Reading a minibinder's interface with a DUF192 domain

The target is a DUF192 domain-containing protein from unclassified Oceanospirillaceae.

Target sequence: MQQATIVFDTEQKISIVITETFKERNRGLFTLAKLQPGQGLLITPCRSVHSFGMAYAIDLLYLNKQLQVVKIISNMLPNRMSLALRGYSTLELLSGEAQRLGIGLGSQGKLLINSYIDRSER

Starting binder sequence: MTEEQRKHALEGLRETLEELEEEKGDKSEVIAEVRKAIEEAKKKDSSKEKVKKRIRKAIAALDEMFAKRGLEPEEYRGIGDFLLAVLKND

In silico complex, binder last:
């Protein structure tokens, strides 16, 4: 998984992990410790999500390829599913975070890839 | 089939139908298969096997639609995984 930061319309930053493999996309949040405020998981590509086996609720944001929010499911409970045909990826946050950060339909995200941070240890 | 299984199956199928109907384009075959699965799941006297058969047909139609769009199976497998898992245990 790749570390990054996503910034929406405002200066609010979210520390995210981005999936890179089929296994990571298939396992989703089960590959991580419980999400905390200001943290998220970006699953890409992903157009459908289920929450079987989840122990806590999340906010689920579907993003298009331009990182615009095209669908939001606030407080997605365990044992649910969703689909977004217009989506390309999902950003999964702890329940309540989308509202706290002011992220809504049409919000524009920008990725800040932290590859230089890892290389600074040369 | 339990009432909880019926409820979850209907919720997943109705979510799928809503998404299909929101998107512009000719999806009449996929929509028809999803609707048939919904109608079978609504029947109190239907067997779990009859509902699963309709769900598999709806998933096959979705798979064909997504393949024509060039999508990888893992991009949308949450639909099928959910619908079949909901009917796996009693």
């Amino acid at each position: 998984m790749q570390q990054a930061t996503i910034v929406f319309d405002t200066e609010q930053k979210i520390s995210i992990v981005i999936t890179e493999t089929f296994k990571e996309r298939n396992r989703g949040l089960f590959t991580l410790a419980k999400l905390q405020p200001g943290q998220g998981l970006l699953i890409t590509p992903c157009r459908s999500v289920h929450s079987f086996g989840m122990a806590y609720a999340i906010d689920l944001l579907y993003l298009n390829k331009q990182l615009q929010v095209v669908k939001i499911i606030s407080n997605m409970l365990p044992n649910r599913m969703s689909l977004a045909l217009r989506g390309y990826s999902t950003l999964e946050l702890l329940s309540g975070e989308a509202q706290r950060l002011g992220i809504g339909l049409g919000s524009q995200g920008k990725l800040l890839i932290n590859s230089y941070i890892d290389r600074s240890e040369r | 089939m339990t009432e909880e299984q019926r409820k979850h199956a209907l919720e997943g199928l109705r979510e799928t139908l809503e998404e299909l109907e929101e998107e512009k384009g000719d999806k009449s075959e996929v929509i028809a298969e999803v609707r048939k699965a919904i109608e079978e799941a609504k029947k109190k006297d239907s067997s779990k096997e009859k509902v699963k058969k309709r769900i598999r047909k709806a998933i096959a139609a979705l798979d064909e639609m997504f393949a024509k769009r060039g999508l990888e199976p893992e991009e949308y497998r949450g639909i099928g995984d959910f619908l079949l898992a909901v009917l796996k245990n009693d």

All structures and binding effects described here come from prediction, not measurement.

The first variant replaces R with K at position 77 and F with T at position 82. It is predicted to bind more tightly and becomes the running best. Position 77 makes no steady target contact either way. F82 lies against the target's H50 and N79 through M81, whereas the smaller T82 keeps M81 and hydrogen-bonds to target S48. That bond may explain the gain, though neither replacement is tested alone.

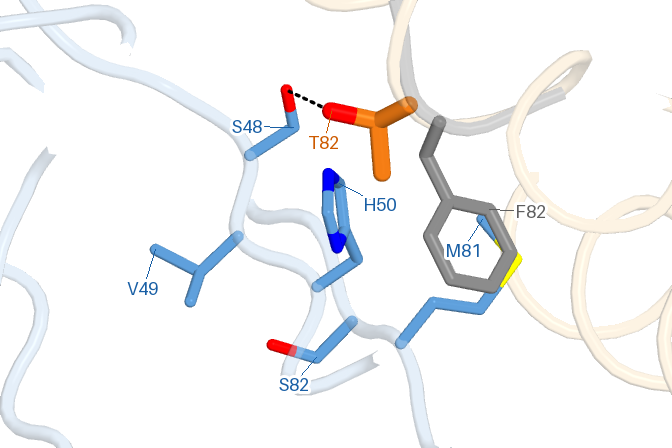
F to T at position 82 near target S48, H50 and M81, with the old binder overlaid on the new pose (old side chain gray, new orange, target residues blue). In every panel, a dashed line is a polar contact in that particular model; the description keeps to bonds found in a majority of the models.

The next variant combines E to L at positions 15 and 19, F to V at position 66 and E to W at position 74. The predicted effect is strongly negative, and the binder cannot be placed reliably. In the running best, both glutamates on helix 1 form salt bridges with target K71 and hydrogen-bond to the target backbone. Leucine's side chain can do neither, a plausible cause.

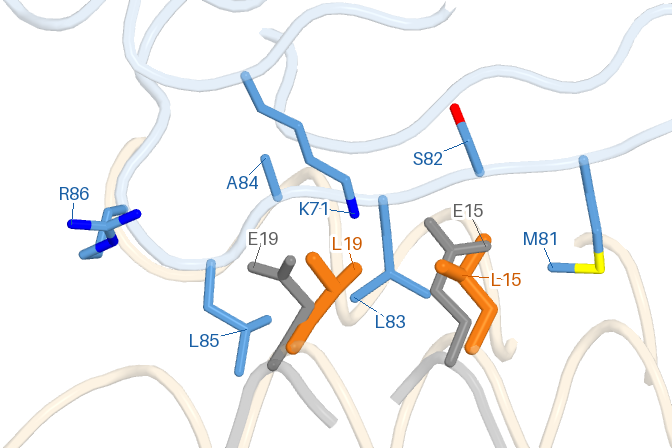
E to L at positions 15 and 19, overlaid on the earlier pose near target K71, L83 and L85.

G to P at position 12, E to L at position 19, L to M at position 71 and Y to F at position 76 are together predicted to be very damaging. No dependable binding arrangement emerges. E19's link to target K71 is again removed, but proline may also disrupt helix 1.

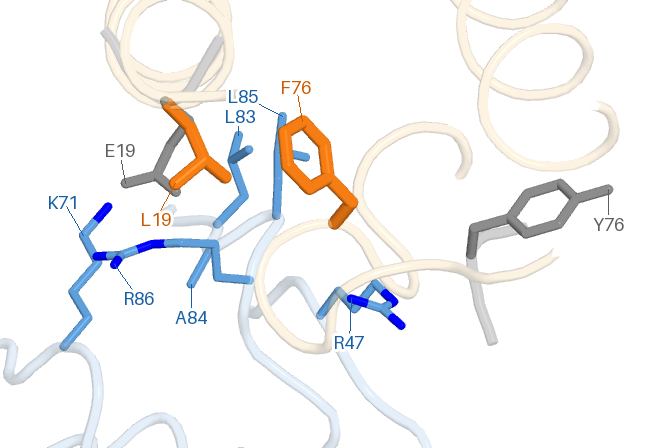
E to L at position 19 and Y to F at position 76, overlaid on the earlier pose near target R47, K71 and L85.

With E to F at position 15, T to I at position 16, L to I at position 62 and E to D at position 75, the design ranks far lower. Its placement is uncertain. E19 survives, but phenylalanine cannot supply E15's salt bridge to target K71, which may contribute.

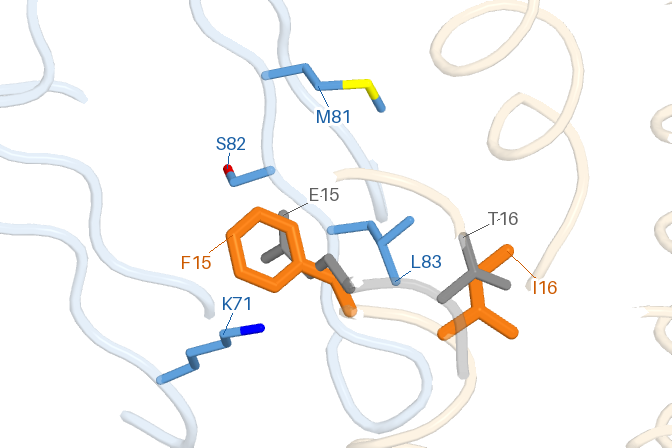
E to F at position 15 and T to I at position 16, near target K71, S82 and L83.

L to F at position 20 with V to I at position 86 is predicted to diminish binding sharply. The complex is too uncertain to read. In the running best, L20 rests on target L85 and V86 on target F52. Both replacements are larger but still hydrophobic, so crowding is one possibility.

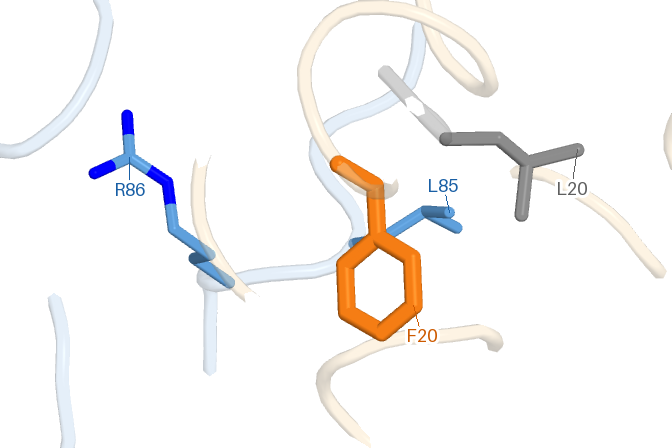
L to F at position 20, overlaid on the earlier pose near target L85 and R86.

E to L at position 75, on helix 4, is predicted to be tolerated, with little change. The glutamate's salt bridge and backbone hydrogen bond to target R47 give way to leucine's contacts with target P45, R47 and Y88. Charge seems dispensable here, perhaps because nonpolar contact compensates. The running best keeps E75.

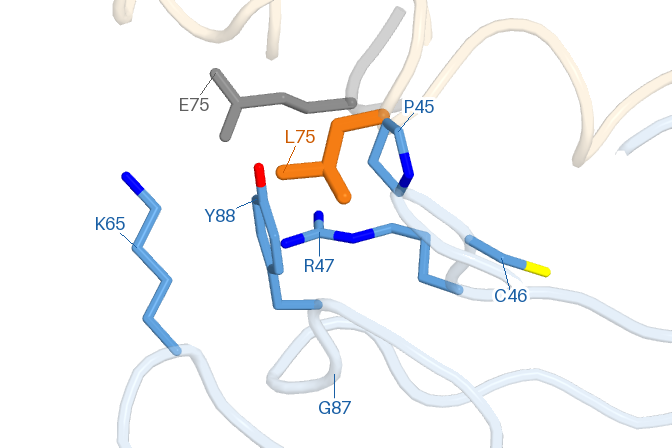
E to L at position 75, near target P45, R47 and Y88.

Another variant makes E to M at position 23, G to D at position 78, I to V at position 79 and A to L at position 85. It is predicted to boost binding, and all four are carried forward. Glycine 78 offers only a backbone hydrogen bond to target S48. Aspartate keeps it and adds bonds to the S48 side chain and the backbone of target R47 and S48, a natural role for a short carboxylate. M23 extends the contact from target L85 to R86, and V79 touches target L85 as well as R47. Binder L85 meets target H50 and F52, as alanine did. D78 is an appealing explanation, but the credit belongs to the group.

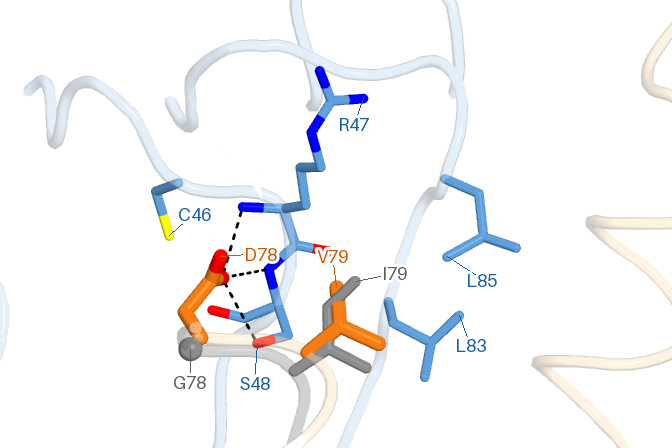
G to D at position 78 and I to V at position 79, near target C46, R47, S48 and L85.

The combination of E to Q at position 19, L to F at position 20, E to D at position 22 and L to A at position 71 is predicted to bind far more weakly. It yields no trustworthy complex. Glutamine lacks the charge for E19's salt bridge to target K71, and F20 repeats an earlier suspect.

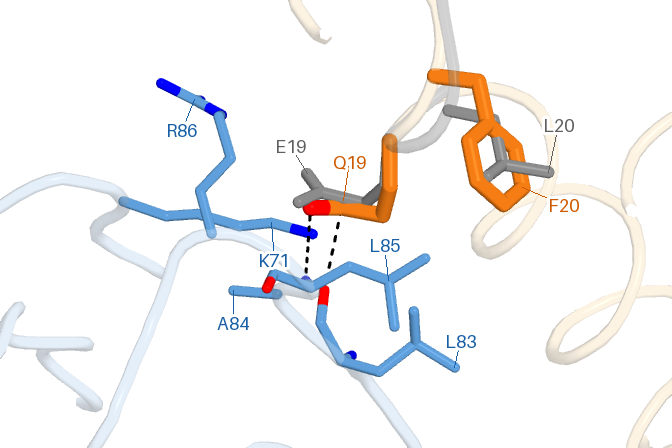
E to Q at position 19 and L to F at position 20, near target K71, L85 and R86.

On its own, E to L at position 22 is predicted to be advantageous, giving a new running best. The glutamate only grazes target R86, while leucine settles against it. Arginine has a hydrocarbon stretch below its charged tip, and covering this may be worth more than a loosely placed opposite charge.

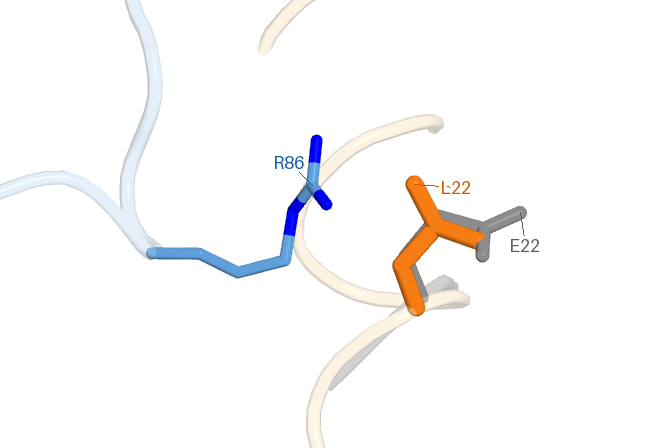
E to L at position 22, beside target R86.

T to N at position 16 ranks far lower. Threonine only brushes target L83 and L85. Asparagine contacts target L83, while the binder's own L83 loses touch with that residue. These small shifts do not explain so large a drop, although a polar amide may sit poorly among leucines.

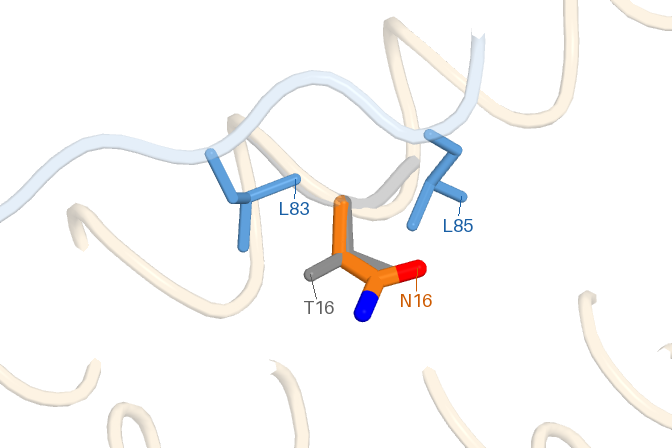
T to N at position 16, near target L83 and L85.

Next come L to Y at position 71, E to D at position 75, D to N at position 78 and T to I at position 82. This variant is predicted to bind more weakly. I82 touches more of the target strand but gives up the hydrogen bond to S48. N78 keeps aspartate's hydrogen bonds while losing its close fit against target C46 and R47. D75 swaps a salt bridge with target K65 for one with R47, and Y71 stays peripheral. Weaker anchoring around target S48 is a reasonable guess.

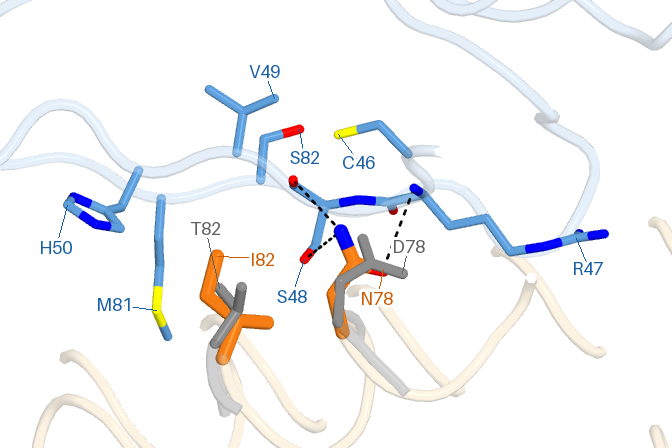
T to I at position 82 and D to N at position 78, near target R47, S48, H50 and M81.

For H to F at position 8, G to I at position 12, L to V at position 71 and V to P at position 86, the predicted effect is positive. This becomes the running best. F8 keeps histidine's contact with target F52 and adds M81. I12 lies along target M81, S82 and L83, where glycine hardly reaches. P86 meets target M81 in place of valine's F52, and V71 remains marginal. Covering the hydrophobic M81 from several sides probably helps, though no replacement is isolated.

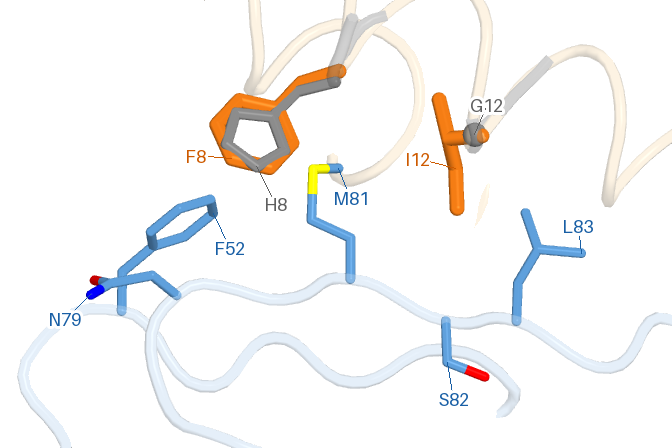
H to F at position 8 and G to I at position 12, near target F52, M81 and L83.

E to Q at position 19, L to I at position 22, F to M at position 66 and E to D at position 74 are predicted to diminish binding greatly. Q19 keeps its hydrogen bond to the target's L85 backbone but lacks E19's salt bridges to target K71 and R86. M66 loses phenylalanine's contact with target L85 and only skims R47. I22 still meets target R86, and D74 stays at the fringe. Lost charge pairing and thinner cover of target L85 could both matter.

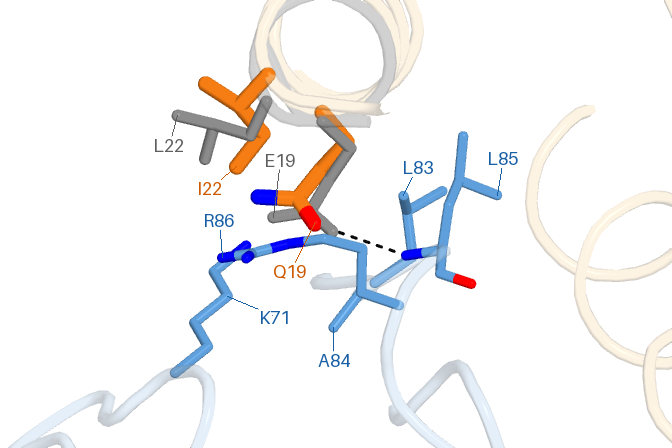
E to Q at position 19 and L to I at position 22, near target K71, L85 and R86.

A variant with E to K at position 15, E to R at position 19, L to A at position 20 and F to L at position 66 is predicted to be severely damaging. The binder has no convincing placement. Positive charges now replace the partners of target K71 and R86, likely repelling them, and two side chains touching target L85 shrink.

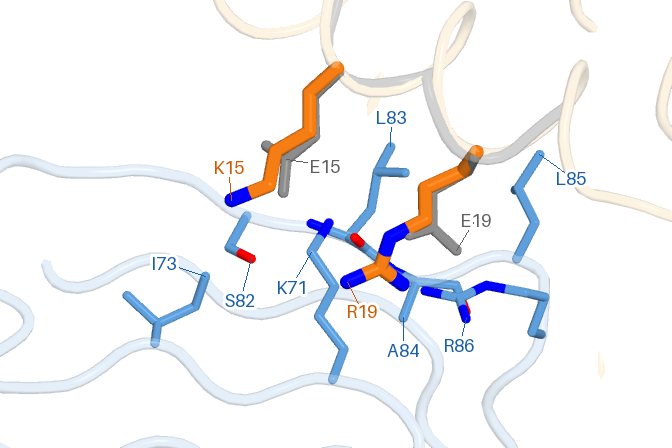
E to K at position 15 and E to R at position 19, overlaid on the earlier pose near target K71 and R86.

K to E at position 68 ranks about level and is not kept. Neither side chain on helix 3 steadily contacts the target, which probably explains why this charge reversal matters so little.

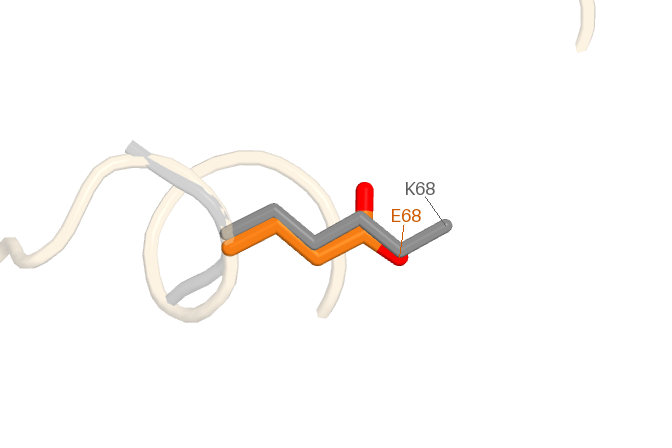
K to E at position 68, with no target residue close enough to draw.

D to S at position 45 with D to N at position 90 leaves predicted binding essentially unchanged. Both are loop positions without lasting target contact, before or after, and the running best stands.

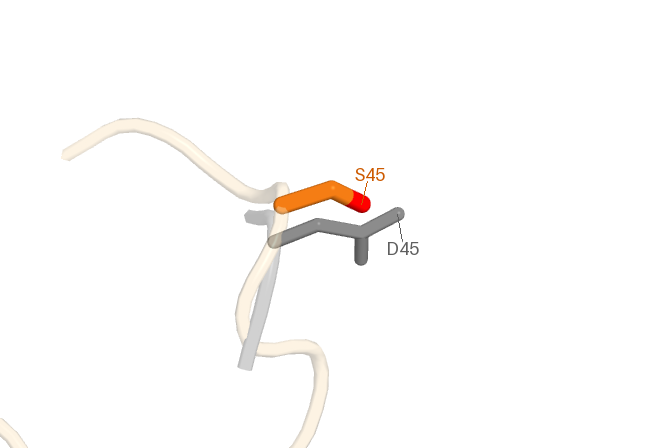
D to S at position 45, with no target residue within drawing range.

The best design overall is the variant that introduced F8, I12, V71 and P86. It also carries L22, M23, K77, D78, V79, T82 and L85, ranks far higher than the start, and has a confidently predicted interface.

Final binder sequence: MTEEQRKFALEILRETLEELELMKGDKSEVIAEVRKAIEEAKKKDSSKEKVKKRIRKAIAALDEMFAKRGVEPEEYKDVGDTLLLPLKND

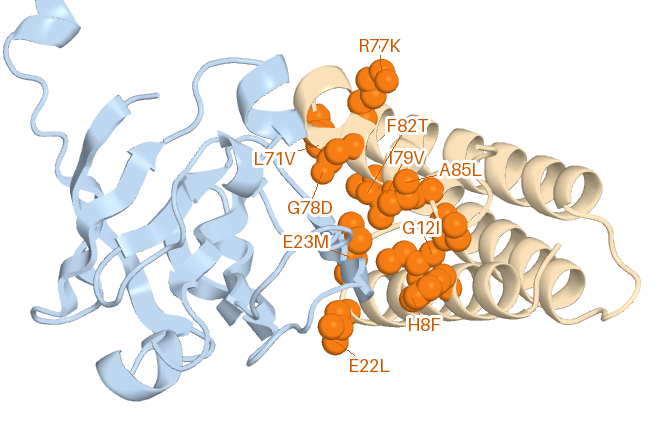
The final complex, with the target pale blue, the binder pale orange and side chains that differ from the start as orange spheres.

The predictions favor glutamates at binder positions 15 and 19, paired with target K71 and, for E19, R86. Every variant replacing either ranks far lower, though always with other changes. Around target S48, they favor the small hydrogen-bonding side chains D78 and T82.

Elsewhere they favor well-fitted hydrophobic groups: binder F8, I12, L85 and P86 over the target patch of F52, M81 and L83; L20, M23, L62, F66 and V79 around target L85; and L22 against target R86. Position 75 accepts glutamate or leucine. The predictions argue against asparagine at position 16, neutral or positive residues at 15 and 19, and, less certainly, resizing L20 or F66.